The target is the flagellar protein FliJ from Alphaproteobacteria: MADLNALIRLHKHDLDEKRRALGELYSQMALLERERRALERAFELEKEAVSRMDDQIPYTFADYADTVRRQREDLDRREAAMEKAIERAKEALMETFAELKKYEMTQEERDRLEAEERLFKENAAMDAIGLEAFRRKLDE

The starting design is an 84-residue minibinder: SSEKVILDLEFEIYMIDFLLDTPLPESSKDELRSIKDKLEKIRSKLKKAVDGGDTENEDLISEGKKTIKEAEALYDRIIREKYA

The site lies along FliJ's helices, where L15, Y26, L93, M94 and F97 offer nonpolar surface among charged residues such as R19, E83, K90 and K101. The binder meets it with its first and third helices. All structures and binding effects described here come from computation, not measurement.

We begin with Y to F at position 75, in the binder's third helix, where the tyrosine has no steady contact with the target. The outcome is a predicted gain in binding, and this variant becomes the working design. F75 and the binder's R80 now both rest against FliJ's Y26. Losing the hydroxyl may let the ring settle more easily beside that aromatic neighbor.

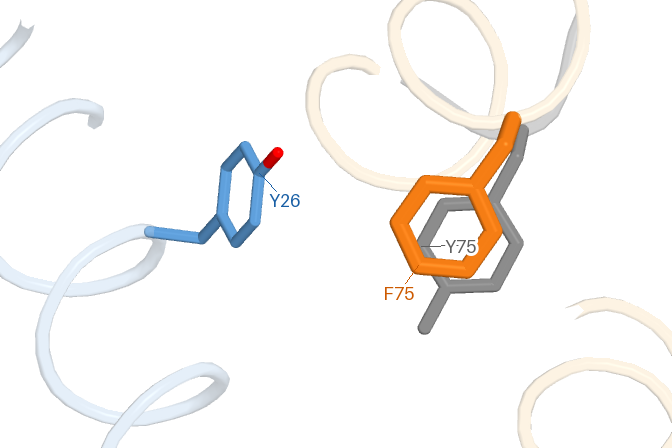
Y to F at position 75 beside FliJ's Y26, with the old side chain gray, the new one orange and the target's residues blue. Here and below, any dashes link polar atoms that lie close in one sampled model; only those that persist from model to model count as bonds in the text.

Next comes D to E at position 76, whose aspartate forms a hydrogen bond with FliJ's Y26 and a salt bridge with its K90. The variant is predicted to bind about as well as the working design, so D76 stays. Glutamate keeps both links and also leans on Y26, suggesting that either length of acid fits.

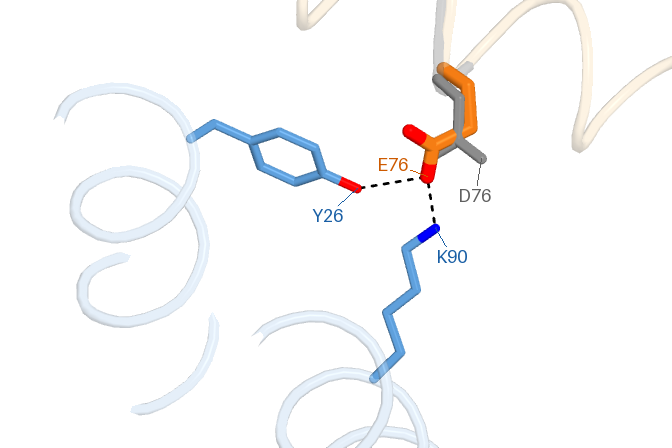
D to E at position 76, with FliJ's Y26 and K90.

In the first helix, the binder is altered by E to R at position 10, where the glutamate lies against FliJ's F97. Its predicted grip is greatly loosened, and no reliable bound arrangement emerges. E10 paired with FliJ's K101 in the starting design, so a positive charge here may be repelled.

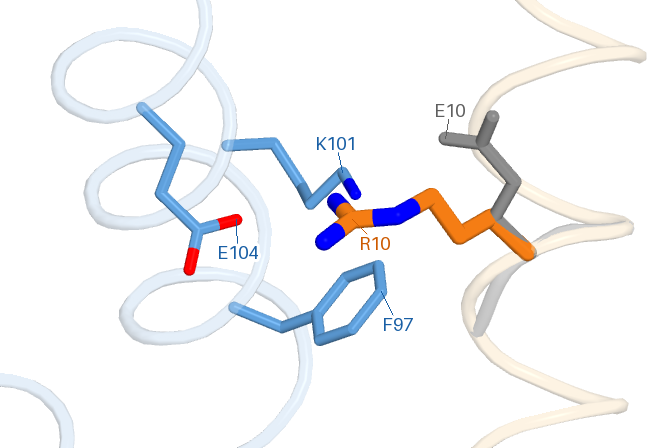
E to R at position 10, overlaid on the earlier pose, with FliJ's F97, K101 and E104.

The same glutamate, resting on FliJ's F97, is then shortened by E to D at position 10. The outcome is no real change in predicted binding, and E10 stays. Aspartate still touches F97, though the binder's R80 loses a salt bridge to FliJ's E33. Keeping the charge may matter more than keeping the length.

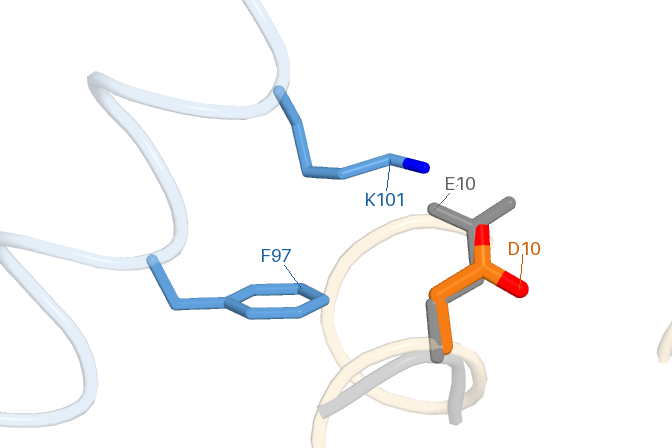
E to D at position 10, with FliJ's F97 and K101.

Y to R at position 14 replaces a ring that contacts FliJ's L15, R19 and F97 and hydrogen-bonds to R19. This variant is modelled as a worse binder than the working design. It sits differently on the target, with R14 against FliJ's M94. The lost ring and a positive charge near R19 could both contribute.

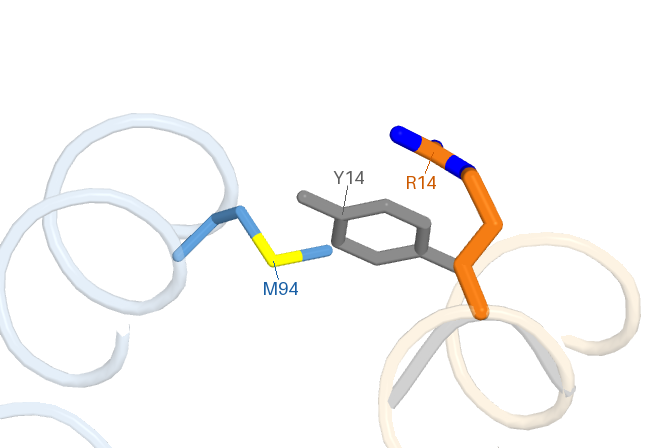
Y to R at position 14, with FliJ's M94 and the old binder overlaid on the new pose.

A helical turn along, F to H at position 18 changes a ring that leans on FliJ's R19. The computed grip tightens, and H18 joins F75 in the working design. Histidine keeps the contact and adds a hydrogen bond to R19. A ring with polar nitrogens probably suits this polar neighbor better than plain hydrocarbon does.

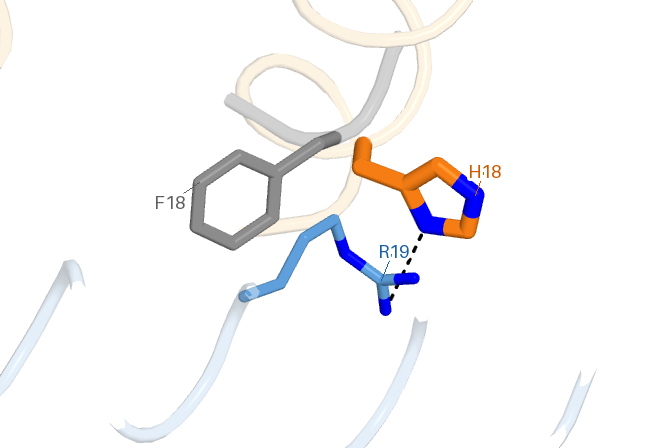
F to H at position 18, with FliJ's R19.

The next round tries M to Y at position 15, where methionine touches FliJ's R19 and L93. The outcome is a loss of predicted binding. Tyrosine keeps R19 but gives up L93, so a rigid ring may fit less well than a flexible chain. Elsewhere, the binder's D76 and R80 let go of FliJ's Y26, its E72 replaces D76 as partner to FliJ's K90, and its Y83 picks up FliJ's A30.

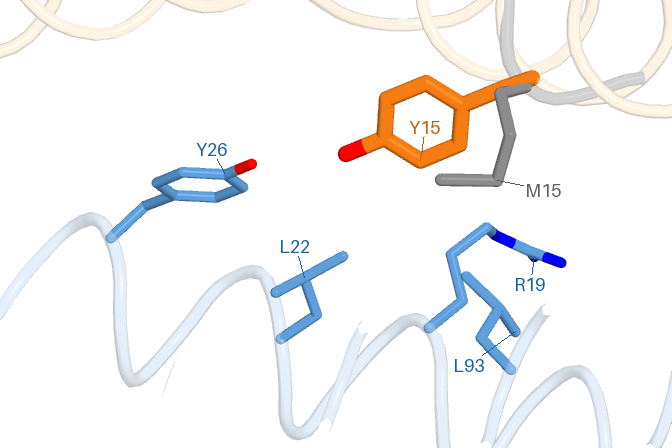
M to Y at position 15, with FliJ's R19, L22, Y26 and L93.

L to I at position 7 reshapes a side chain nestled among FliJ's M94, F97, A98 and K101. The variant is expected to bind about as well as the working design, which keeps L7. Isoleucine holds only F97 and A98, so this spot seems to tolerate somewhat sparser packing.

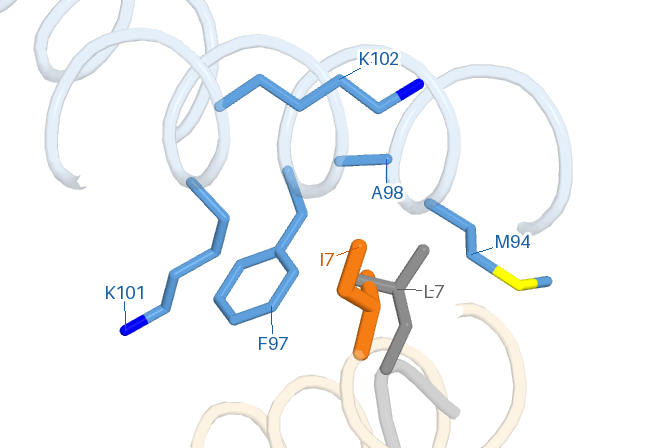
L to I at position 7, with FliJ's M94, F97, A98 and K101.

With Y to F at position 14, the binder sheds the hydroxyl of the tyrosine that meets FliJ's L15, R19 and F97. Its predicted grip is sharply loosened. The ring still reaches L15 and F97, but both packing and hydrogen bonding with R19 vanish, as do links from the binder's Y83 and A84 to FliJ's G23 and R34, respectively. The hydroxyl appears to help anchor the interface.

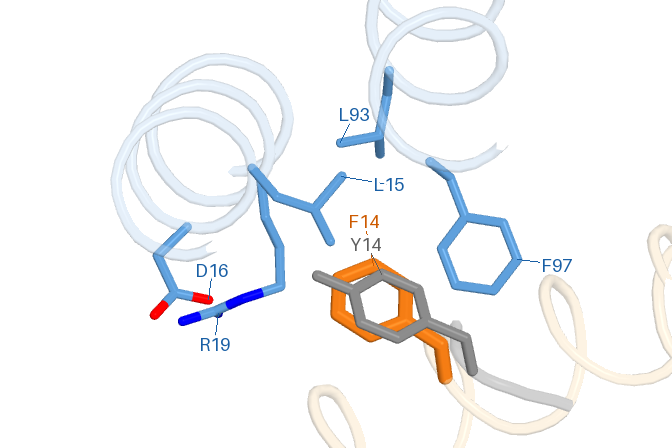
Y to F at position 14, with FliJ's L15, D16, R19, L93 and F97.

D to E at position 8 lengthens an acid that only grazes FliJ's M94. The outcome is no real change in computed binding, and D8 stays. Glutamate makes equally little contact, which probably explains the indifference.

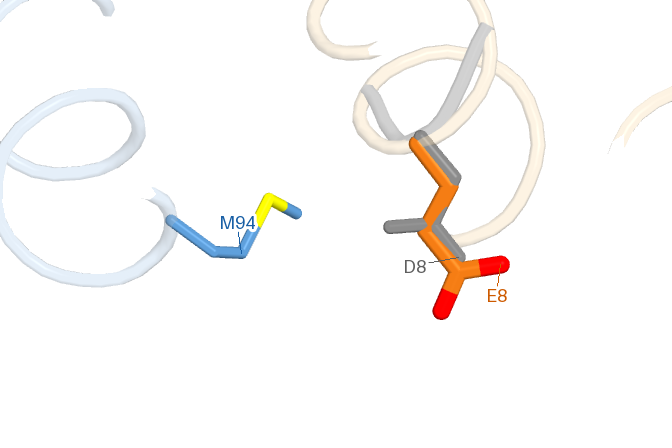
D to E at position 8, with FliJ's M94.

Back in the third helix, I to E at position 79 puts a charge where isoleucine rests on FliJ's Y26. The variant is predicted to roughly match the working design and is not kept. Glutamate still lies against Y26, perhaps through its carbon stem. The binder's F75 regains a lapsed contact with that ring, which may offset lost links to FliJ's K90, G23 and R34.

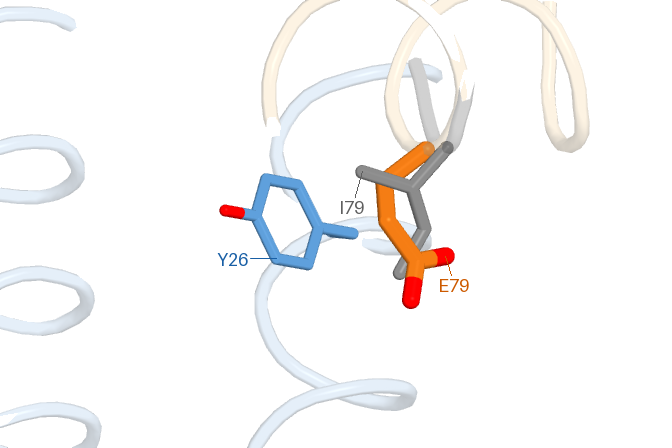
I to E at position 79, with FliJ's Y26.

Next door, R to L at position 80 replaces an arginine that touches FliJ's Y26 and forms a salt bridge with its E83. The modelled grip stays much as it was, and R80 remains. Leucine settles against FliJ's Y26, M29 and A30, and the binder's F75 meets Y26, while the binder's tail loses its backbone hydrogen bonds to FliJ's R34. Nonpolar packing seems to make up for the polar links.

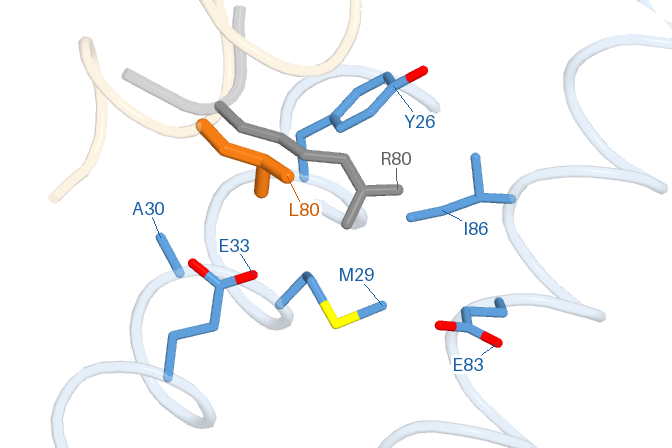
R to L at position 80, with FliJ's Y26, M29, A30 and E83.

D to I at position 8 swaps the acid skimming FliJ's M94 for a hydrophobic residue. Predicted binding is essentially unchanged, so D8 stays. Isoleucine also just brushes M94, and probably sits too far out to bury much surface.

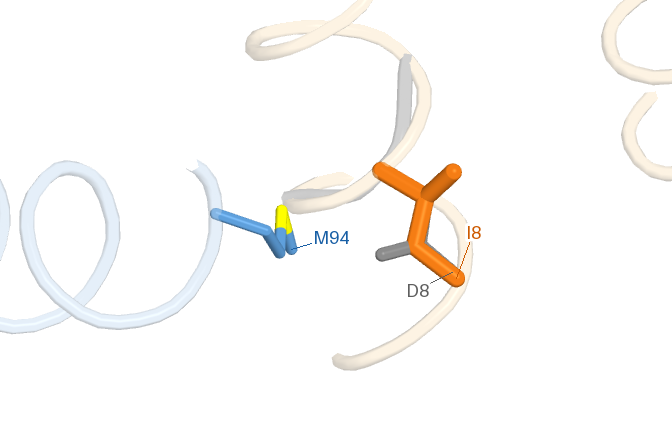
D to I at position 8, with FliJ's M94.

The following round repeats E to R at position 10, replacing the glutamate on FliJ's F97 in a binder that now carries H18. The variant is predicted to bind far worse than the working design. Again it finds no dependable placement, consistent with repulsion near FliJ's K101.

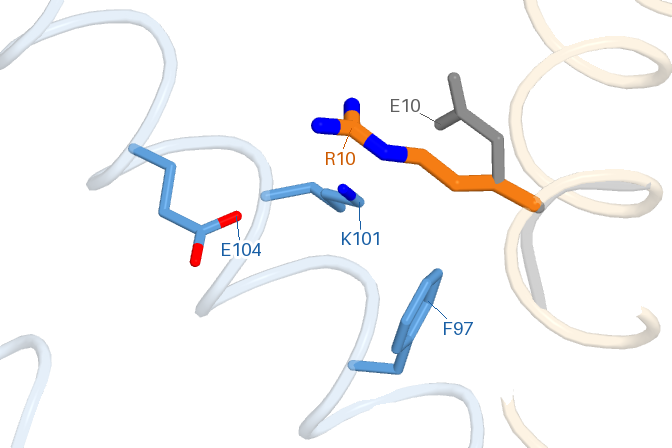
E to R at position 10, overlaid on the earlier pose, with FliJ's F97, K101 and E104.

E to D at position 10 also returns, trimming the side chain that lies on FliJ's F97. The computed grip holds steady, and E10 is retained. Aspartate preserves both that contact and the negative charge, which is apparently enough.

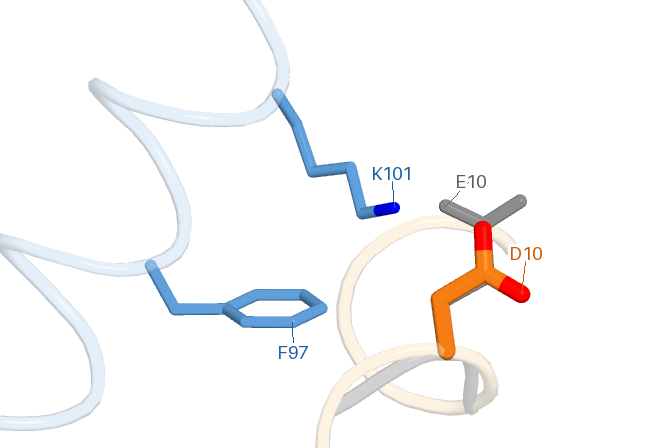
E to D at position 10, with FliJ's F97 and K101.

E to M at position 10 trades the glutamate against FliJ's F97 for an uncharged chain of similar length. The outcome is a large loss of predicted binding. With the bound arrangement uncertain, contacts cannot explain it, but nonpolar bulk seems a poor substitute for the acid.

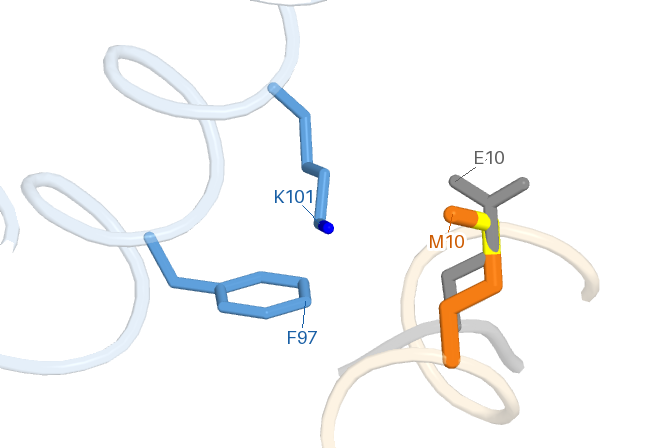
E to M at position 10, with FliJ's F97 and K101.

E to T at position 10 puts a small polar residue where glutamate meets FliJ's F97. This variant is modelled as a far worse binder than the working design. It has no convincing placement either. The missing charge is a likely cause, and threonine's branching may also disfavor the helix.

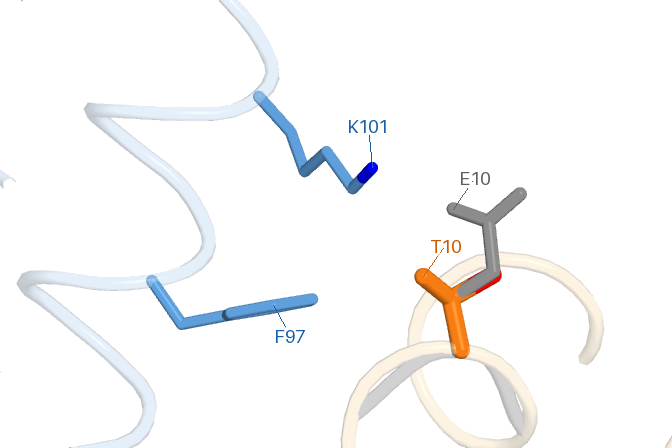
E to T at position 10, overlaid on the earlier pose, with FliJ's F97 and K101.

The binder is then altered by M to P at position 15, where methionine contacts FliJ's R19 and L93. Its predicted grip is greatly loosened, and no trustworthy complex emerges. Proline cannot donate a backbone hydrogen bond, so it probably distorts the first helix besides removing methionine's packing.

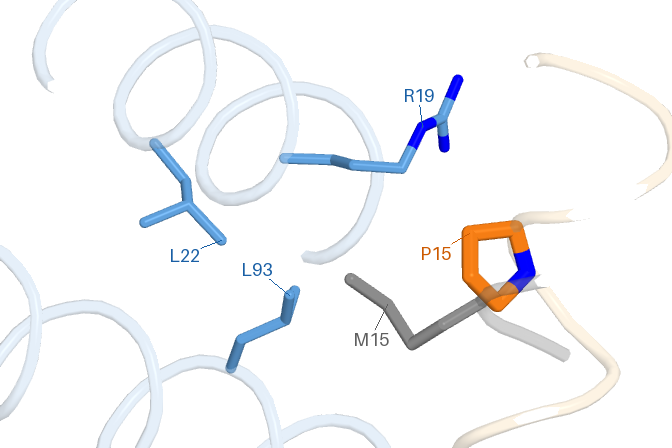
M to P at position 15, with FliJ's R19, L22 and L93.

The best design carries Y to F at position 75 and F to H at position 18. It is predicted to bind far better than the start, with a confidently modelled interface.

Its sequence is: SSEKVILDLEFEIYMIDHLLDTPLPESSKDELRSIKDKLEKIRSKLKKAVDGGDTENEDLISEGKKTIKEAEALFDRIIREKYA

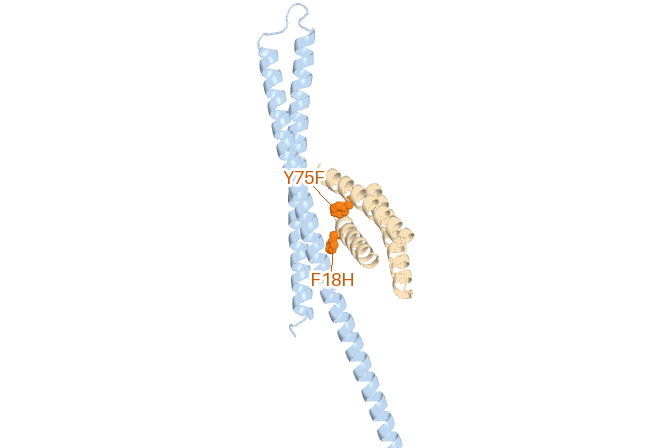
The final complex, with FliJ pale blue, the binder pale orange and the changed side chains as orange spheres.

Against FliJ, the predictions favor a first helix that lays nonpolar residues at 7, 11 and 15 over the target's L93, M94 and F97. They favor an acid of either length at 10, tyrosine with its hydroxyl at 14, and histidine at 18, the latter two hydrogen-bonding to the target's R19. Position 8 seems to matter little.

The third helix gathers around FliJ's Y26, and the unedited Y83 and A84 reach its R34 through their backbones. Phenylalanine is preferred to tyrosine at 75, although its Y26 contact is not steady in the final model. Either acid serves at 76, while 79 and 80 accept the charged and nonpolar side chains tried, all of which touch Y26. The predictions argue against losing the negative charge at 10, replacing the tyrosine at 14, or putting a bulky ring or proline at 15.